Q: The target is ABC transporter G family member 3 (ABCG3) from Arabidopsis thaliana, with this sequence: IAWKDLTVTMKGKRKYSDKVVKSSNGYAFPGTMTVIMGPAKSGKSTLLRALAGRLPPSAKMYGEVFVNGSKSHMPYGSYGFVERETQLIGSLTVREFLYYSALLQLPGFLFQKRSVVEDAIQAMSLSDYANKLIGGHCYMKGLRSGERRRVSIARELVMRPHILFIDEPLYHLDSVSALLMMVTLKKLASMGCTLVFTIYQSSTEVFGLFDRICLLSNGNTLFFGETLACLQHFSNAGFPCPI

The starting design is an 87-residue minibinder: SPEDLQRLAEKIIELTREVFRALYLAKQGDPETALRKIEDLERKLQELEDEIGKYSPEEAKRLQDEVEKLREWLEYIRKLIEFLLRE

Backbone model:
């Protein structure tokens, strides 16, 4: 996927539109992790949604998005989008939730193959939790936030997407859970899934796992390139990378 | 009373699982039996909602919220099964 001169405006409270993303350029290669980094209100979630075709009605997109060199939008069902917060069904086990999610989304007899669900469980390191209730509703203790986040991603994996967009995969995770998530996502990318996701902030260990970085501030792309080039760019300018 | 509220929560969990088992049955090629199970589950949900209504809104709020979520799933799955019956 690639984007060129991508601008997104949002309806303000007044007559004119505010530019939330300003002439952004970038790309993500198959089987890689491309990260959109920036502080709050940098435009990172808006850029992610624009690339996925998930902008709200109040937003307008200008510029071009290319998928495999074509100017067309991504085909429906070829990508996954994981929201920052996902509604889970606490009365189901992890395996049940993933299975019924597949039943609702997949047509025909293909939904009956348990291998799709078991693959998603293994890919997200959920094997020890597969038969546990998701929980988290009244009178029931449930999964922790790290496990719940991995379940929300696994739900999208049952569709076997080529590209997975994730809004803040590390949201409200402790450092151990965040590292596990990133190692898990790196492995998932190496198996052929293209990952594009947003991150507010990362540790040095997590930063080293990214293939490409799109650094945003106030809607402006400050840097786009490989992780090593990002470190060199700021070091050459006399500012060590703050990440 | 806390024990009674926990018992009601466990009933919600079992009803939720039965609703999704009915979805499975319909997709396995028996939507007629699945619809009858859904109709039975609708009755059981109404009985459960009535039982929850005997408690004050403060005591029962979380249970009422969960019943409403389950009712939405029940309506959705019923419509899906009815669609399958037309084919």
């Amino acid at each position: 996927i690639a984007w060129k001169d991508l601008t997104v405006t949002m309806k303000g409270k007044r007559k004119y539109s505010d530019k939330v993303v300003k002439s952004s350029n970038g790309y993500a290669f198959p089987g890689t992790m491309t990260v959109i980094m920036g502080p709050a209100k940098s435009g990172k979630s808006t850029l992610l949604r624009a690339l996925a075709g998930r902008l709200p009605p109040s937003a307008k997109m200008y510029g071009e998005v290319f998928v495999n060199g074509s100017k067309s939008h991504m085909p429906y069902g070829s990508y996954g989008f994981v929201e920052r917060e996902t509604q889970l069904i606490g009365s189901l086990t992890v395996r049940e939730f993933l299975y019924y999610s597949a039943l609702l989304q997949l047509p025909g007899f293909l939904f009956q193959k348990r291998s799709v669900v078991e693959d998603a469980i293994q890919a997200m390191s959920l094997s020890d939790y597969a038969n546990k209730l998701i929980g988290g509703h009244c009178y029931m203790k449930g999964l922790r936030s790290g496990e719940r986040r991995r379940v929300s991603i696994a739900r999208e994996l049952v569709m076997r997407p080529h590209i997975l967009f994730i809004d803040e995969p590390l949201y409200h995770l402790d450092s151990v859970s965040a590292l596990l998530m990133m190692v898990t996502l790196k492995k998932l990318a190496s198996m052929g899934c293209t990952l594009v996701f947003t991150i507010y902030q990362s540790s040095t260990e997590v930063f080293g796992l990214f293939d490409r970085i799109c650094l945003l501030s106030n809607g402006n792309t400050l840097f786009f390139g490989e992780t090593l080039a990002c470190l060199q760019h700021f070091s050459n300018a006399g500012f060590p990378c703050p990440i | 009373s806390p024990e009674d509220l926990q018992r009601l929560a466990e009933k919600i969990i079992e009803l939720t699982r039965e609703v999704f088992r009915a979805l499975y049955l319909a997709k396995q090629g028996d939507p007629e039996t699945a619809l009858r199970k859904i109709e039975d589950l609708e009755r059981k949900l109404q009985e459960l909602e009535d039982e929850i209504g005997k408690y004050s809104p403060e005591e029962a709020k979380r249970l009422q919220d969960e019943v409403e979520k389950l009712r939405e799933w029940l309506e959705y799955i019923r419509k899906l099964i009815e669609f399958l019956l037309r084919e």

How does it sit on the target?

A: Every structure and binding outcome here is computed by a model, not measured. Along the binder's first helix, Leu5, Ala9 and Ile13 meet a target loop carrying His137, Tyr139 and Met140. Binder Arg17 pairs with target Glu96, and binder Phe20 rests against target Ile89, Leu92 and Tyr100. The binder's third helix also reaches that loop, and lays Trp73 against target Ile89 and Leu104.

Q: Binder Arg21 grazes target Tyr100, and binder Tyr24 rests on target Tyr99. Give me a call on R21W+Y24L: keep, cut, or indifferent?

A: Indifferent; predicted binding is flat. Binder Leu24 meets target Leu110, while Trp21 still only grazes target Tyr100, so its larger ring seems to find little to grip.

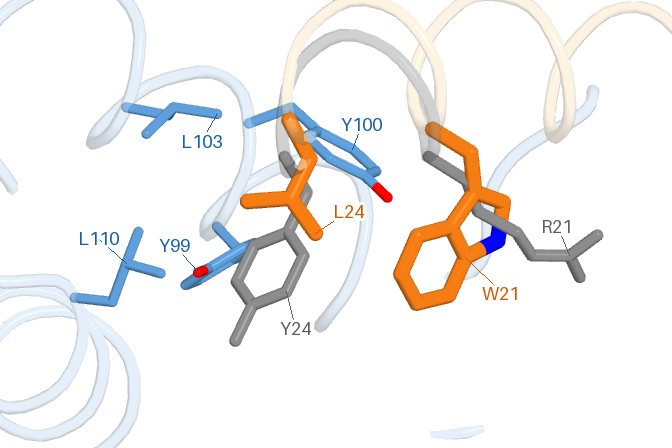
R21W+Y24L near target Tyr99, Tyr100, Leu103 and Leu110, with old side chains gray, new ones orange and target residues blue. In every panel, a dashed line is a polar contact in that particular model; the description keeps to bonds found in a majority of the models.

Q: Does R21L+Y24L, replacing the same two residues, cost us anything in binding?

A: No cost; predicted binding holds, and the starting design stays. Binder Leu24 touches target Tyr99, Leu103 and Leu110, but binder Lys27 loses its hydrogen bond to the target's Leu103 backbone, perhaps an even trade.

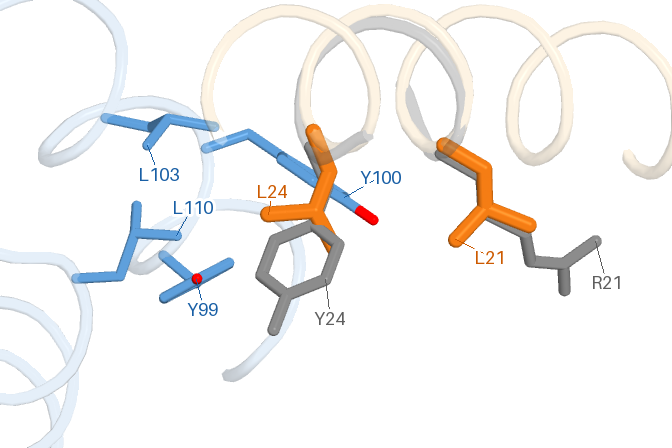
R21L+Y24L beside target Tyr99, Tyr100, Leu103 and Leu110.

Q: R17T replaces the arginine that forms a salt bridge with target Glu96. Does the binder become less sticky?

A: Yes, far less sticky in the prediction, and the model cannot place it reliably. Threonine is short and uncharged, so the likely cause is the missing salt bridge.

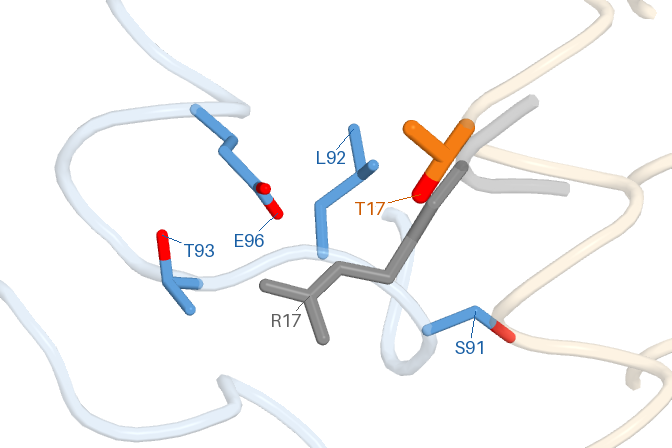
R17T with target Ser91, Leu92, Thr93 and Glu96.

Q: Binder Tyr24 lies on target Tyr99, while binder Lys69 has no lasting contact. Is Y24L+K69E a favourable change?

A: Yes, slightly favourable as modelled, and this candidate becomes the working design. Leu24 keeps the contact with target Tyr99, and Glu69 brushes target Gln87 and Leu88. Neither mutation can take the credit alone.

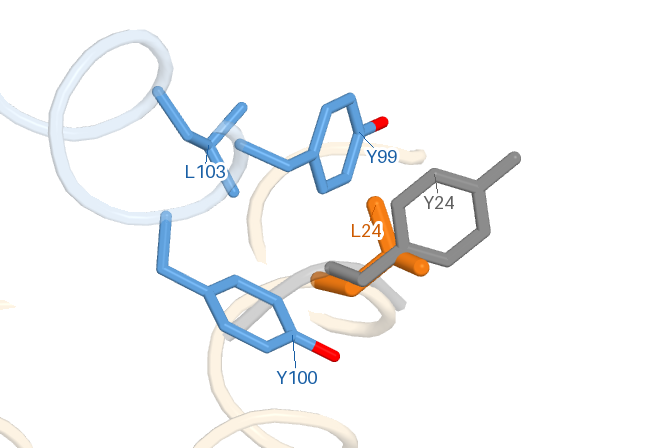
Y24L among target Tyr99, Tyr100 and Leu103.

Q: R21E+E69K changes the arginine skimming target Tyr100 and the glutamate brushing target Gln87 and Leu88. Keep, cut, or indifferent?

A: Indifferent; computed binding is level, so the working design stands. Glu21 still skims target Tyr100, and Lys69 has no regular partner. Binder position 21 appears tolerant, having now taken aromatic, aliphatic and acidic side chains.

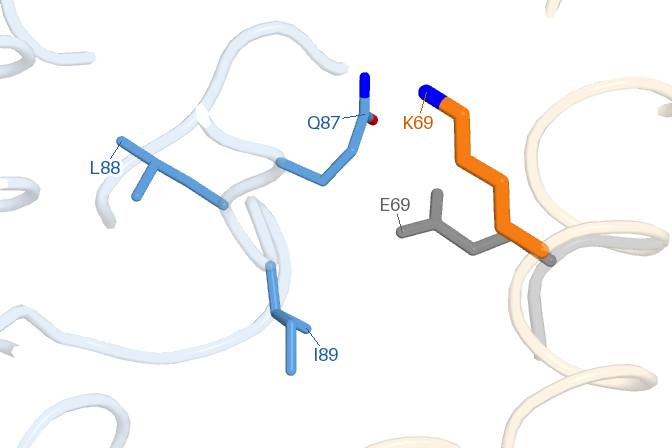
E69K near target Gln87, Leu88 and Ile89.

Q: V19A+E69K replaces that same glutamate, plus a valine with no stable target contact. Does it cost any binding?

A: No, it gains slightly in predicted binding, making the working design V19A+Y24L, with Lys69 restored. Neither new residue holds on to the target, though binder Gln6 gains a hydrogen bond to the backbone of target Tyr139. The smaller alanine may let the helices settle differently.

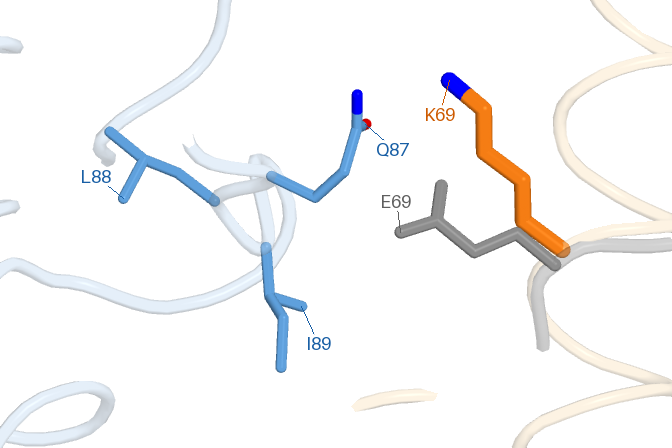
E69K alongside target Gln87, Leu88 and Ile89.

Q: Binder Ala19 has no target partner, and Lys27 leans on target Leu103. With A19V+K27R, is the binder less sticky?

A: No, about equally sticky in the model, and neither mutation is kept. Arg27 hydrogen-bonds to the backbone of target Leu103, but binder Gln6 loses its bond to target Tyr139, which may cancel any benefit.

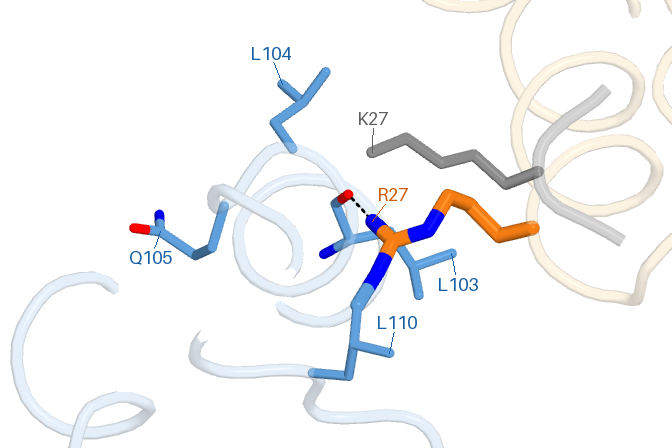
K27R with target Leu103, Leu104, Gln105 and Leu110.

Q: Glu58, in the binder's third helix, makes no consistent contact with the target. Is E58L favourable?

A: Yes, predicted binding improves, and E58L joins the working design. Leu58 does not engage the target either, but binder Ile12 and Glu66 now reach target Met140, and binder Arg62 reaches target His137. The effect looks indirect, perhaps through the packing of the binder's own helices.

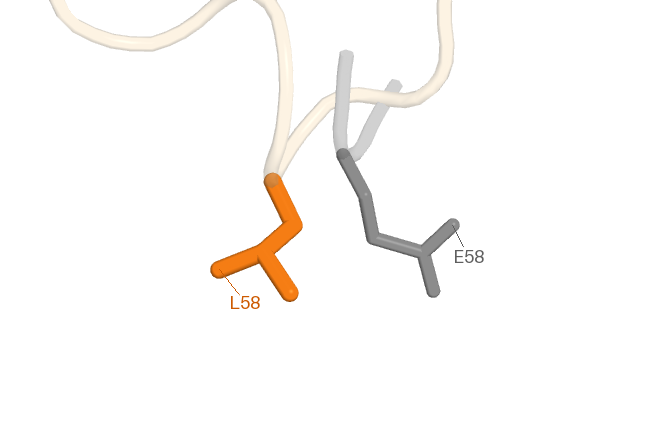
E58L, with no target residue near enough to draw.

Q: Binder Glu10 lacks a target partner, and Glu59 just reaches target Tyr139. What is the call on E10R+E59R?

A: Cut; predicted binding worsens. Arg10 remains unengaged, and Arg59 makes a backbone hydrogen bond to target Tyr139, but binder Leu5 and Gln6 lose their hold on that tyrosine. Reversing two charges may shift how the target loop sits.

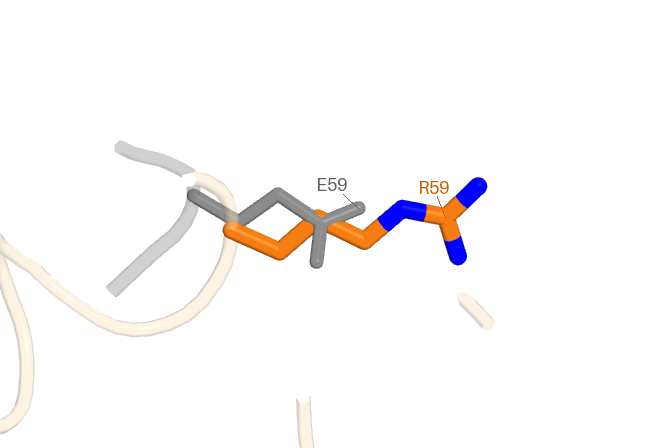
E59R, with no target residue close enough to show.

Q: Binder Ile13 nestles against target Ser91, Leu133 and Met140, while binder Ala19 and Leu58 sit outside the interface. Does I13F+A19V+L58E cost us anything?

A: Yes, a great deal of predicted binding is lost. Phe13 keeps target Ser91 and Met140 but loses Leu133, suggesting that a rigid ring fits less well than branched isoleucine. The two reversions may share the blame.

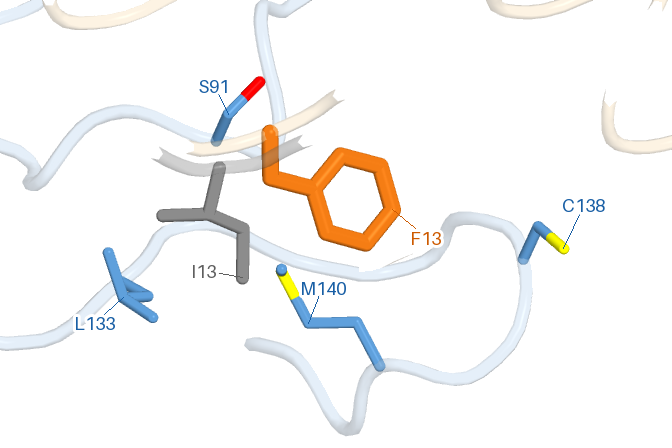
I13F among target Ser91, Leu133, Cys138 and Met140.

Q: A19V+L58E+F83R changes three residues without steady target contacts. Does the binder become less sticky?

A: Yes, it is predicted to be less sticky. The new residues also stay off the target, yet contacts with target His137, Tyr139 and Met140 thin out. The reversions could be responsible, so Arg83 cannot be singled out.

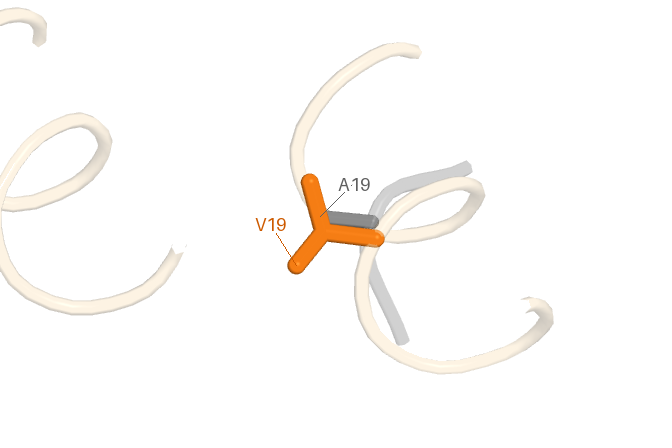
A19V, with no target residue within drawing range.

Q: Binder Glu72 also lacks a regular target contact. Is A19V+L58E+E72D favourable?

A: No, unfavourable as computed. Asp72 finds no partner, and binder Gln6 and Ile12 let go of target Tyr139 and Met140, respectively. Similar losses in the previous candidate point tentatively to the shared reversions.

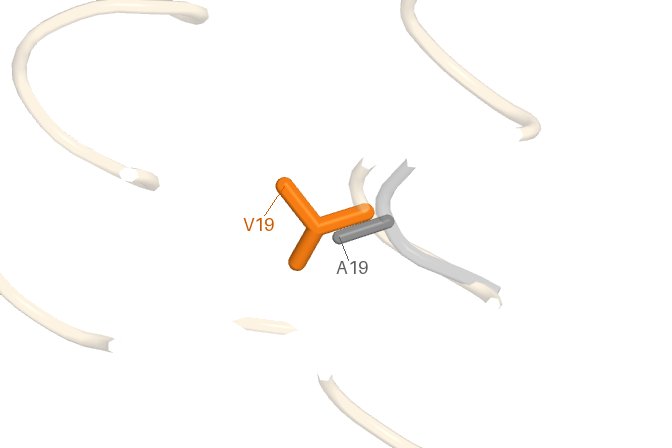
A19V in close-up, with no target residue nearby to draw.

Q: Binder Leu80 lightly touches target Leu104. Keep, cut, or indifferent on A19V+L58E+L80F?

A: Cut; modelled binding worsens sharply. Phe80 loses that touch, and binder Gln6 and Ile12 again release the target loop. The drop exceeds those of the previous two candidates, hinting that the bulkier ring disturbs packing near the interface.

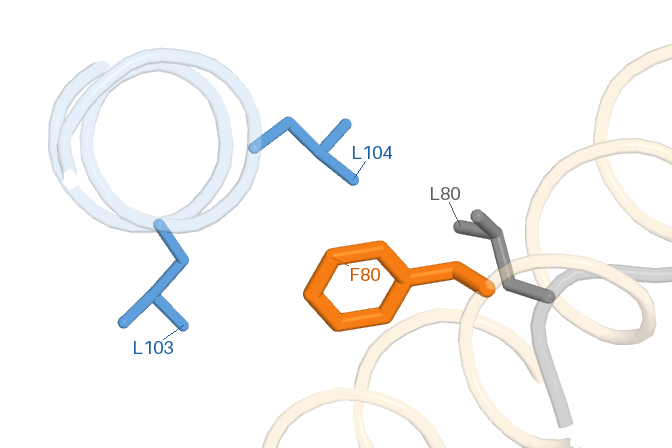
L80F beside target Leu103 and Leu104.

Q: Binder Arg62 lies against target His137. Does R62L cost any binding?

A: No, it gains a little in the prediction and enters the working design. Leu62 touches both His137 and Tyr139 of the target, so a compact nonpolar side chain probably suits these two rings.

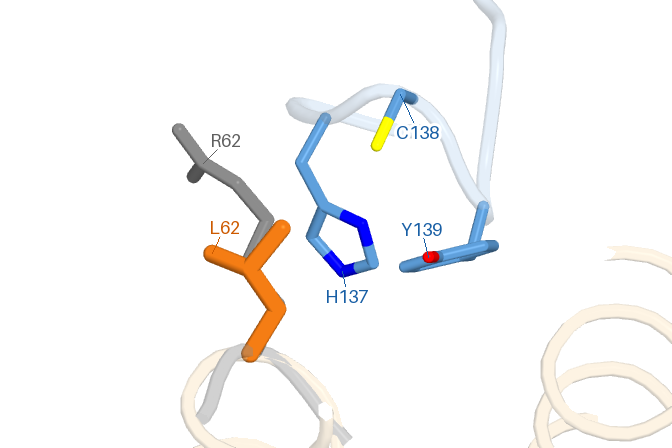
R62L with target His137, Cys138 and Tyr139.

Q: Binder Ala19 and Leu58 still have no firm target contacts. With A19V+L58E alone, is the binder less sticky?

A: No, predicted stickiness is about equal, and the working design is unchanged. Neither restored residue engages the target, though binder Tyr76 slips off target Leu104. Leu62 may make Ala19 and Leu58 dispensable, or the earlier losses may owe more to each candidate's third mutation. The contacts do not settle it.

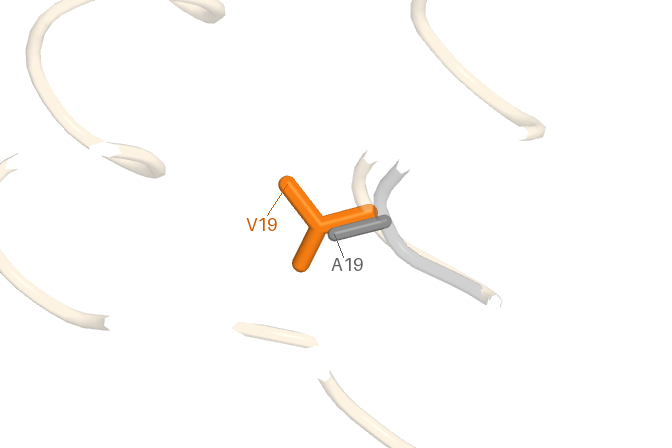
A19V, with no target residue close enough to appear.

Q: Binder Arg21 grazes target Tyr100, and binder Trp73 covers target Ile89 and Leu104. Is R21Y+W73K favourable?

A: No, it is predicted to be strongly unfavourable, with no dependable bound arrangement. Since position 21 tolerates other replacements, the likelier cause is putting a charged lysine where a broad ring covers nonpolar target residues.

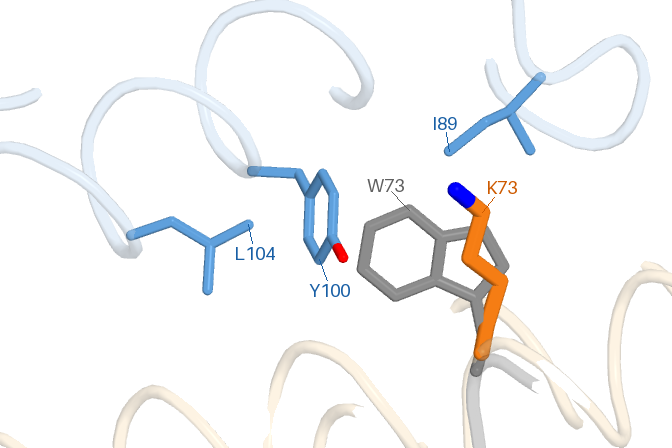
W73K near target Ile89, Tyr100 and Leu104.

Q: F20K+W73L replaces that tryptophan and the phenylalanine resting on target Ile89, Leu92 and Tyr100. Keep, cut, or indifferent?

A: Cut; predicted binding falls steeply, and the binder's placement becomes uncertain. Removing both rings and adding a charge probably spoils the hydrophobic contact, though the two effects cannot be separated.

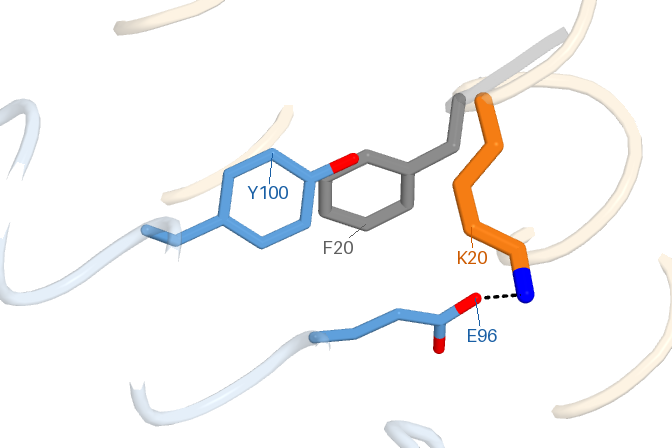
F20K near target Glu96 and Tyr100, with the old binder laid onto the new pose.

Q: Which design is best overall?

A: The one carrying V19A+Y24L+E58L+R62L. It is predicted to bind far better than the start, with moderate confidence in the modelled interface. Its sequence is: SPEDLQRLAEKIIELTREAFRALLLAKQGDPETALRKIEDLERKLQELEDEIGKYSPLEAKLLQDEVEKLREWLEYIRKLIEFLLRE

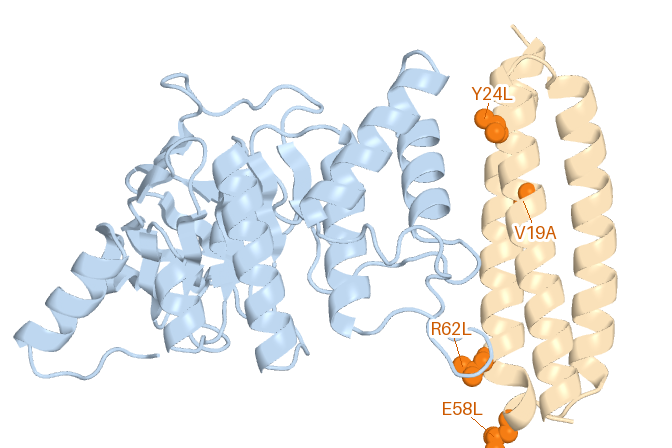
The final complex, with the target pale blue, the binder pale orange and side chains that differ from the start as orange spheres.

Q: What does this target want from a binder?

A: The predictions favour large aromatic side chains at binder positions 20 and 73, covering target Ile89, Leu92, Tyr100 and Leu104, and arginine at 17 to pair with target Glu96. At the edge of that patch, leucine serves at binder position 24, while 21 accepts varied chemistry.

Against the target loop from Leu133 to Met140, they favour aliphatic side chains, isoleucine at binder position 13 and leucine at 62, with binder Gln6 and Glu66 supplying hydrogen bonds. Binder Ala19 and Leu58 may help indirectly, but appear to matter little once Leu62 is present.

They argue against removing the salt bridge or putting lysine on the hydrophobic patch. Phenylalanine at binder position 13 or 80 and paired arginines at 10 and 59 also look worth avoiding, although of all these warnings only the one about Arg17 rests on a single mutation.